# Editing a nanobody against a response regulatory domain

The target is a response regulatory domain-containing protein from an unclassified Oleiphilus.

Target sequence: MNILFVDDDRLIINAIQRNLRDTSWSIDSALSGPEALIKIEQGHYDVIVTDMSMPAMKGDRLLKEVRALDPSITRVILSGYADQSLQLDDAELAHRWLDKPCDAAYLAEVLQEIESERRLL

Starting nanobody, numbered sequentially along the chain: QVQLQESGGGLVQAGGSLRLSCAASGTTGIVENMGWYRQAPGKERELVAGITRDGITKYADSVKGRFTISRDNAKNTVYLQMNSLKPEDTAVYYCAVIIYYNGPRPYKQAYWGQGTQVTVSS

Here is the predicted structure of the unmutated complex.
């Protein structure tokens, strides 16, 4: 799978890439929503994993734009308790919502499940 | 694991009624949100109606007053009563649910049905 991680914290990105380096997955990253959108237009990704709280463009807005560009991309949001909305969640926005903190081992388990689900289609 | 069993679609004349059902099974999570989406040929999939576990509802403007969403929490089943159907209601209707999984690593996940055809003839 080709996976794009989006988080404005470089330390988080570096930790994810280090912990997933021994997988068969192609791991790419972006430090912002606008950077992620440029990468999606220029390449191919199976999964996007984005932090909700980012400067300029929050993860939910990013995923709306991603869906408009390529709805086949599996969309995952990482959110903290304070980021949670009281409004009705939209099943078109994301496929999964993960609570933070989300360590790399758990993220790998989720990505493996996503890979298995995509192969069944 | 999670399965969504949709039923109730079909062919109906304008002005008629249909009732869609969708049962979620195969999960130990809490079914938080349930809803119906539709996609007509050449159009984007749109929300028709959604309902929270506590019964808060939302409707697309085009169906308000004609469609009613309800749910049975004991059966994890959502219903869409569609009255006064119009040809423009013709679409594939999809059930979607959001399931919350509590535990040391809480998360939510969206699940989609296979879709059921609703055709409204004039």
């Amino acid at each position: 799978m080709n996976i794009l991680f989006v988080d404005d914290d470089r330390l988080i990105i570096n930790a994810i890439q280090r912990n997933l380096r021994d997988t068969s997955w192609s791991i790419d990253s972006a430090l912002s929503g606008p950077e992620a959108l440029i990468k999606i237009e220029q390449g191919h990704y199976d999964v996007i994993v984005t932090d909700m709280s980012m400067p300029a463009m929050k993860g939910d807005r990013l995923l709306k734009e991603v869906r408009a560009l390529d709805p086949s991309i599996t969309r995952v949001i990482l959110s903290g308790y304070a980021d949670q909305s009281l409004q009705l969640d939209d099943a078109e926005l994301a496929h999964r919502w993960l609570d933070k903190p989300c360590d790399a081992a758990y993220l790998a388990e989720v990505l493996q499940e996503i890979e298995s689900e995509r192969r069944l289609l | 694991q999670v399965q969504l069993q949709e039923s109730g679609g079909g062919l109906v004349q304008a002005g008629g009624s249909l009732r869609l059902s969708c049962a979620a099974s195969g999960t130990t999570g809490i079914v938080e949100n349930m809803g119906w989406y539709r996609q007509a040929p050449g159009k984007e999939r749109e929300l028709v109606a959604g309902i929270t576990r506590d019964g808060i509802t939302k409707y697309a403007d085009s169906v308000k007053g004609r469609f009613t969403i309800s749910r049975d929490n004991a059966k994890n089943t959502v219903y869409l009563q569609m009255n006064s159907l119009k040809p423009e209601d013709t679409a594939v209707y999809y059930c979607a649910v959001i399931i919350y999984y509590n535990g040391p690593r809480p998360y939510k996940q969206a699940y989609w049905g296979q879709g059921t055809q609703v055709t409204v003839s004039s």

All structures and binding outcomes here are computed, not measured.

1. The Asn33Pro + Gln109Ser mutant shows improved predicted binding and becomes the incumbent. In CDR1, Pro33 keeps asparagine's contact with target Leu88 and adds target Gln87. In CDR3, the short Ser109 gives up a hydrogen bond to target Arg96. Framework Tyr37 shifts its hydrogen bonds to the backbone of target Leu88 and Asp89. A better fit around that stretch may outweigh the lost bond, though neither edit is tested alone.

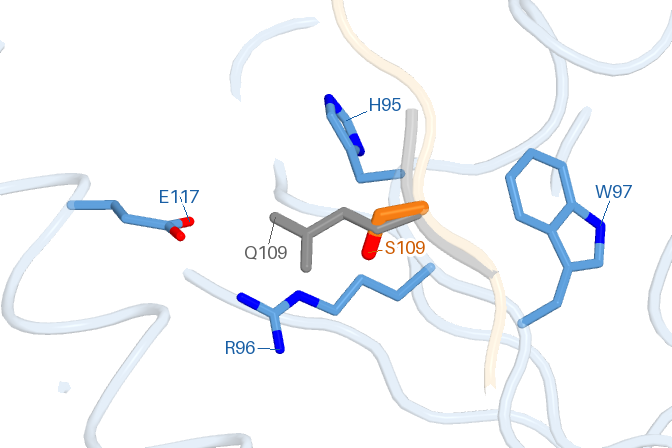
Gln109Ser beside target His95, Arg96 and Trp97, with the old side chain gray, the new one orange and target residues blue. Each close-up shows one of several predicted models, with close polar atoms joined by dashes; the description keeps to bonds found in a majority of the models.

2. With Pro33Asn + Arg105Tyr in place, predicted binding falls. Asn33 loses target Gln87, and binder Tyr37 and Leu47 stop resting against target Leu88. Tyr105 trades arginine's salt bridges to target Asp103 and Glu109 for packing against Asp103 and hydrogen bonds to it and target Tyr106. Either edit could be responsible, and both are dropped.

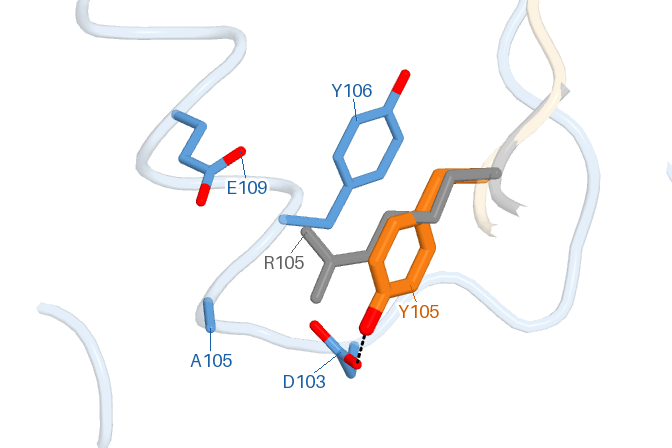
Arg105Tyr near target Asp103, Tyr106 and Glu109.

3. For Pro33Asn + Arg105Tyr + Ser109Arg, the computed verdict is neutral, so the incumbent stays. This mutant differs from the previous one only by Arg109, which therefore appears to make up the deficit. Where serine only grazes the target, arginine lies along target Arg96 and forms a salt bridge with target Glu117. Those contacts plausibly outweigh the cost of bringing two positive charges together.

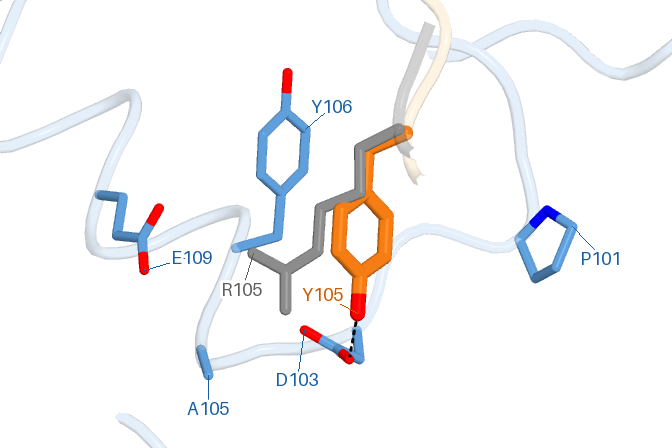
Arg105Tyr with target Pro101, Asp103, Tyr106 and Glu109.

4. The Ile98Arg + Lys108Met mutant is classed as strongly reducing predicted affinity. In the incumbent, Ile98 nestles among target Leu86, Asp90, Ala91 and Trp97, while Lys108 hydrogen-bonds to the backbone of target Gln84. The mutant cannot be placed reliably, so its contacts are unknown. Arginine would bring a bulky charge into a mostly nonpolar patch, and methionine could not supply lysine's side-chain hydrogen bond.

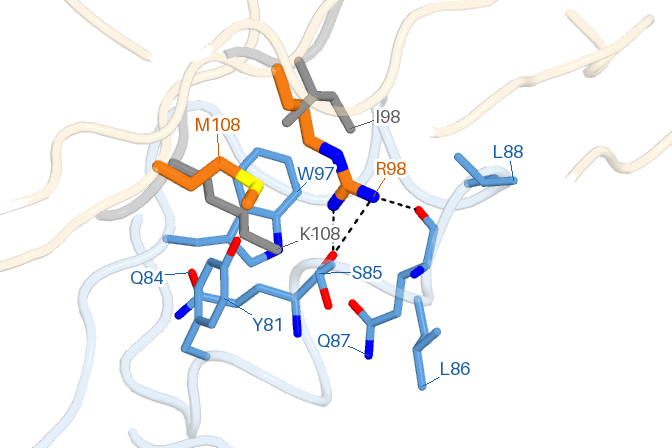
Ile98Arg + Lys108Met with target Gln84, Leu86 and Trp97.

5. Gly35Asp + Gly50Phe greatly weakens predicted binding. Both binder glycines lie just within reach of target Leu88, and their lack of side chains may leave room for it. Adding a carboxylate and a large ring could crowd that space, although no trustworthy model of the complex emerges to show it.

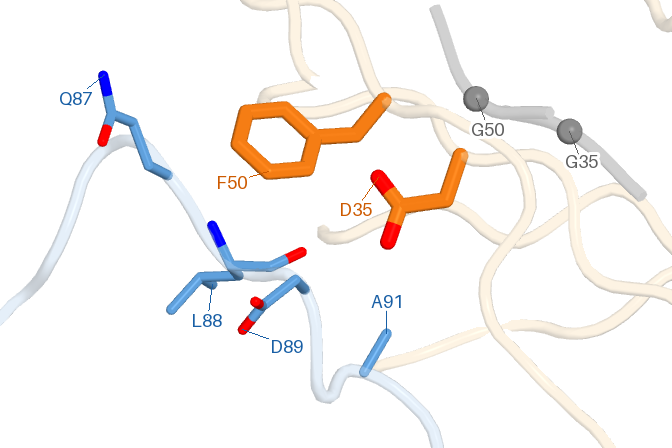
Gly35Asp + Gly50Phe near target Gln87, Leu88 and Asp89.

6. The Tyr107His + Lys108Tyr + Ala110Ser mutant shows sharply reduced predicted binding. His107 still touches target Leu98 and adds a hydrogen bond to target Tyr106, while Tyr108 preserves lysine's contacts. Ser110 gains a bond to the backbone of target Ala94 but loses alanine's packing against target Trp97. A hydroxyl may be unwelcome in that nonpolar spot, but the contacts do not explain so large a loss.

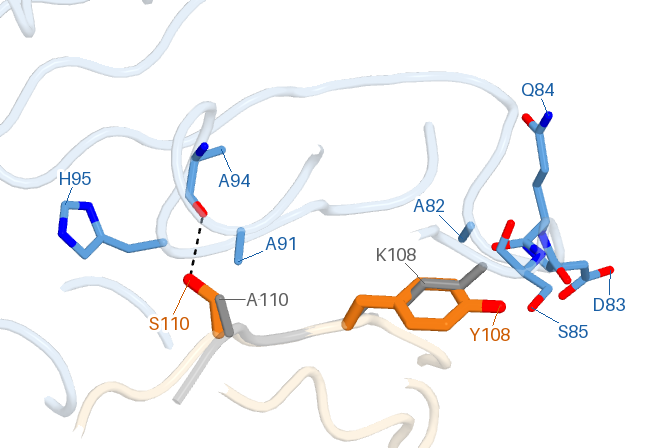
Lys108Tyr + Ala110Ser with target Gln84, Ala91, Ala94 and His95.

7. With Gly35Pro + Pro106Val in place, predicted binding falls steeply. Val106 retains the backbone bond to target Asp99 and adds contact with target Tyr81, while Pro35 only brushes target Leu88 and Ala91. Elsewhere, binder Pro33 loses target Gln87, and binder Lys108 loses its bond to target Gln84. Swapping flexible glycine for rigid proline may strain the nanobody's backbone, though the two edits cannot be separated.

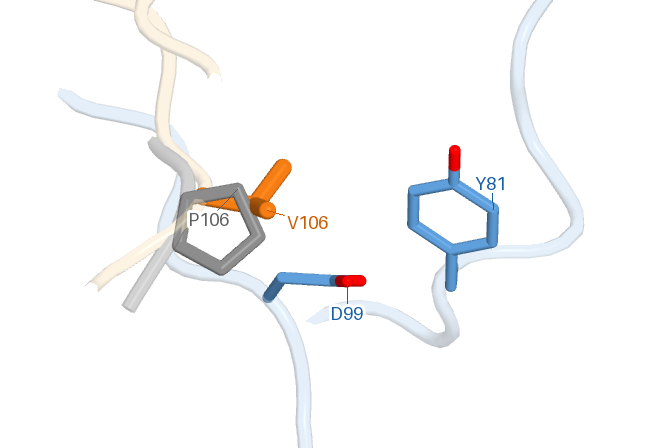
Pro106Val beside target Tyr81 and Asp99.

8. For Tyr107Phe + Lys108Pro + Ser109Thr, the computed verdict is a large loss, with no dependable bound structure. In the incumbent, Tyr107 leans on target Leu98, Ser109 makes little contact, and Lys108 pairs backbone to backbone with Trp97 in a target strand. Proline lacks an amide hydrogen and suits strand pairing poorly, making it a likelier suspect than the two conservative edits.

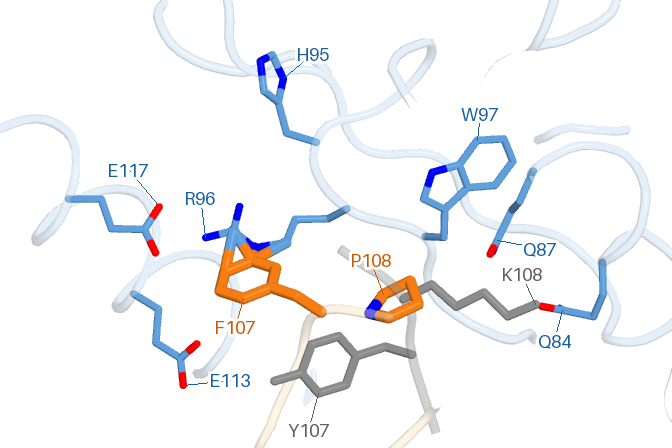
Tyr107Phe + Lys108Pro with target Gln84, Arg96 and Trp97.

9. The Ala96Leu + Tyr100Leu mutant ranks as strongly affinity-reducing in the prediction. Binder Leu96 presses against target Leu88 and Ala91, which alanine scarcely reaches, while Leu100 gives up tyrosine's faint contact with target Ala82. Binder Pro33 and Tyr37 lose contacts along target Gln87 to Asp89. The extra bulk at position 96 may be displacing more useful neighbors.

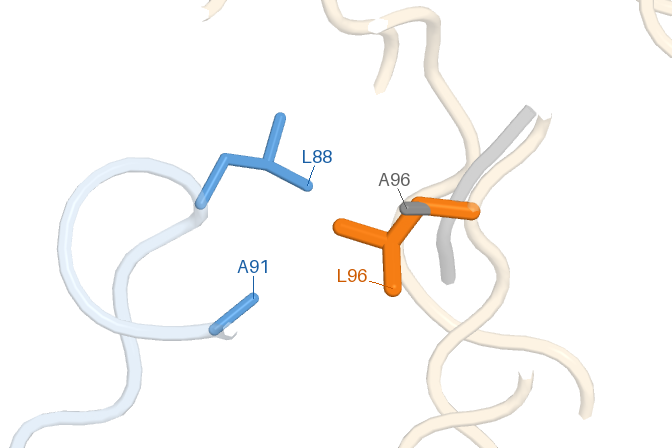
Ala96Leu beside target Leu88 and Ala91.

10. Tyr100Arg + Pro106Lys + Ser109Arg improves predicted binding, and all three edits join Pro33 in the incumbent. Arg100 finds no stable partner on the target, and Lys106 keeps proline's packing and backbone bond with target Asp99. Arg109 again stretches along target Arg96 and pairs with target Glu117. That salt bridge is a plausible contributor, consistent with mutant 3, although the other edits may share the credit.

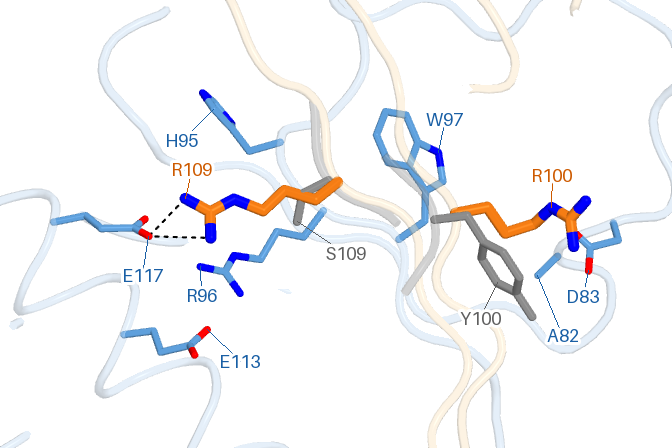
Tyr100Arg + Ser109Arg with target Ala82, Arg96 and Glu117.

11. The Thr52Asn + Arg105Tyr mutant shows improved predicted binding and takes over as incumbent. In CDR2, Asn52 gives up threonine's contact with target Leu88, yet binder Tyr37 regains that leucine and Pro33 regains target Gln87. Tyr105 sacrifices a salt bridge to target Glu109, stays against target Tyr106, and both touches and hydrogen-bonds to target Asp103. Here the outgoing arginine has no bridge to Asp103, so replacing it may cost less than in mutant 2.

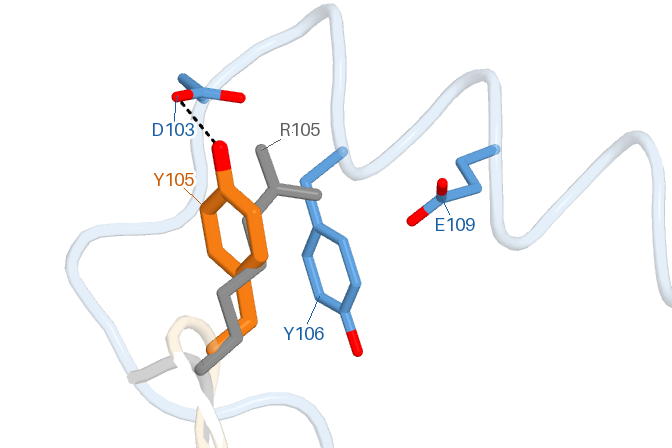
Arg105Tyr among target Asp103, Tyr106 and Glu109.

12. With Met34Phe + Lys58Gly in place, predicted binding falls. Glycine removes the CDR2 lysine's packing and salt bridge with target Asp89, and Phe34 loses methionine's marginal contact with target Leu88. Binder Pro33 also slips off target Gln87 and Leu88. The missing charge pair is a simple explanation, but the new ring could also disturb CDR1.

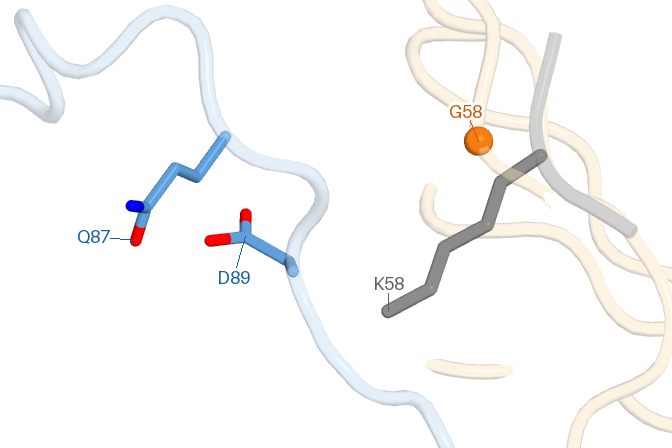
Lys58Gly near target Gln87 and Asp89.

13. For Gly35Asp + Tyr105Arg, the computed verdict is a loss. Arg105 keeps target Tyr106 but abandons target Asp103 and recovers neither of its original salt bridges. Asp35 makes no lasting target contact, and binder Pro33 again leaves target Gln87 and Leu88. The result fits a preference for tyrosine at 105 in this background, for glycine at 35, or both.

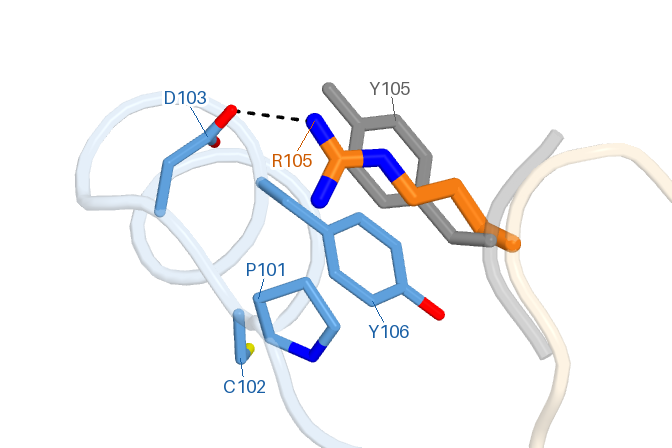
Tyr105Arg with target Pro101, Asp103 and Tyr106.

14. The Pro33Asp + Arg109Glu mutant is classed as greatly reducing predicted affinity. Binder Glu109 gains a salt bridge to target Arg96 but now faces the like charge of target Glu117. Asp33 hydrogen-bonds to the backbone of target Gln87 and Leu88, while binder Ile98 loses target Leu86 and Asp90. Repulsion and rearranged packing may cost more than the new bonds return.

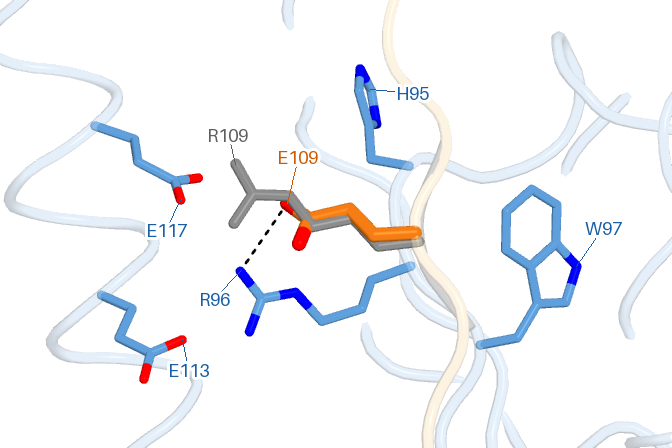
Arg109Glu near target Arg96, Glu113 and Glu117.

15. Gly50Asn + Ala96Lys + Ala110His severely weakens predicted binding, leaving no credible bound arrangement. In the incumbent, Gly50 and Ala96 skim target Leu88, and Ala110 tucks against target Ala91 and Trp97. All three replacements are larger and more polar, so crowding against these nonpolar residues is a reasonable guess.

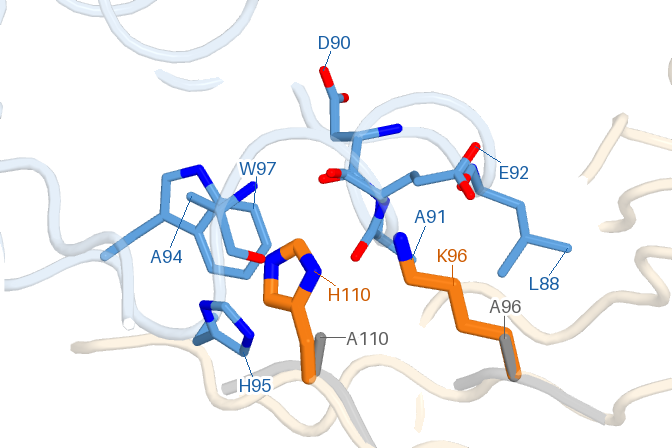
Ala96Lys + Ala110His laid onto the incumbent's pose, with target Leu88, Ala91, His95 and Trp97.

The best design overall is mutant 11, predicted to bind far better than the starting nanobody. Relative to that start, it carries Asn33Pro + Thr52Asn + Tyr100Arg + Arg105Tyr + Pro106Lys + Gln109Arg.

Final sequence: QVQLQESGGGLVQAGGSLRLSCAASGTTGIVEPMGWYRQAPGKERELVAGINRDGITKYADSVKGRFTISRDNAKNTVYLQMNSLKPEDTAVYYCAVIIRYNGPYKYKRAYWGQGTQVTVSS

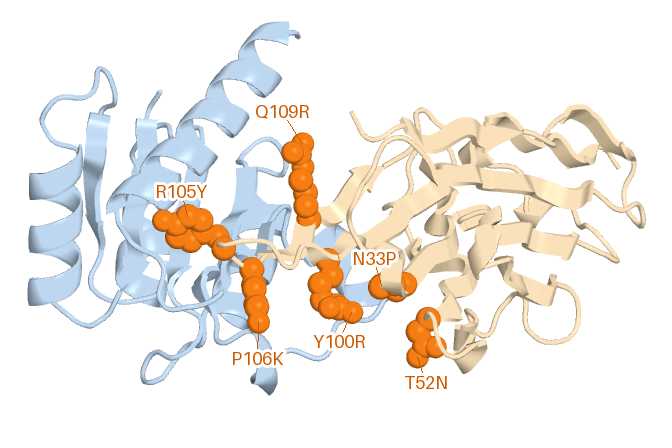
The final complex, with the target pale blue, the binder pale orange and side chains that differ from the start as orange spheres.

The predictions favor a CDR3 that runs alongside the target's strand, with binder positions 106, 108 and 110 making backbone bonds to target Asp99, Trp97 and His95. Nonpolar Ile98 and small Ala110 cover target Ala91 and Trp97, while Tyr107 meets target Leu98 and Lys108 reaches target Gln84. Binder position 109 favors a long, positive side chain that can pair with target Glu117. Tyrosine at 105 suits target Asp103 and Tyr106, at least in the final background.

Outside CDR3, the favored design surrounds target Leu88 with Pro33, Tyr37 and Leu47, and lays Trp112 against target Ala91 and Glu92. Its positive Lys58 and Arg45 pair with target Asp89 and Glu92, respectively.

The warnings all come from combined edits, so each is provisional. The predictions disfavor enlarging the small binder residues at 35, 50, 96 and 110, putting a charge at 98 or proline at 108, removing Lys58, and placing acids at 33 and 109.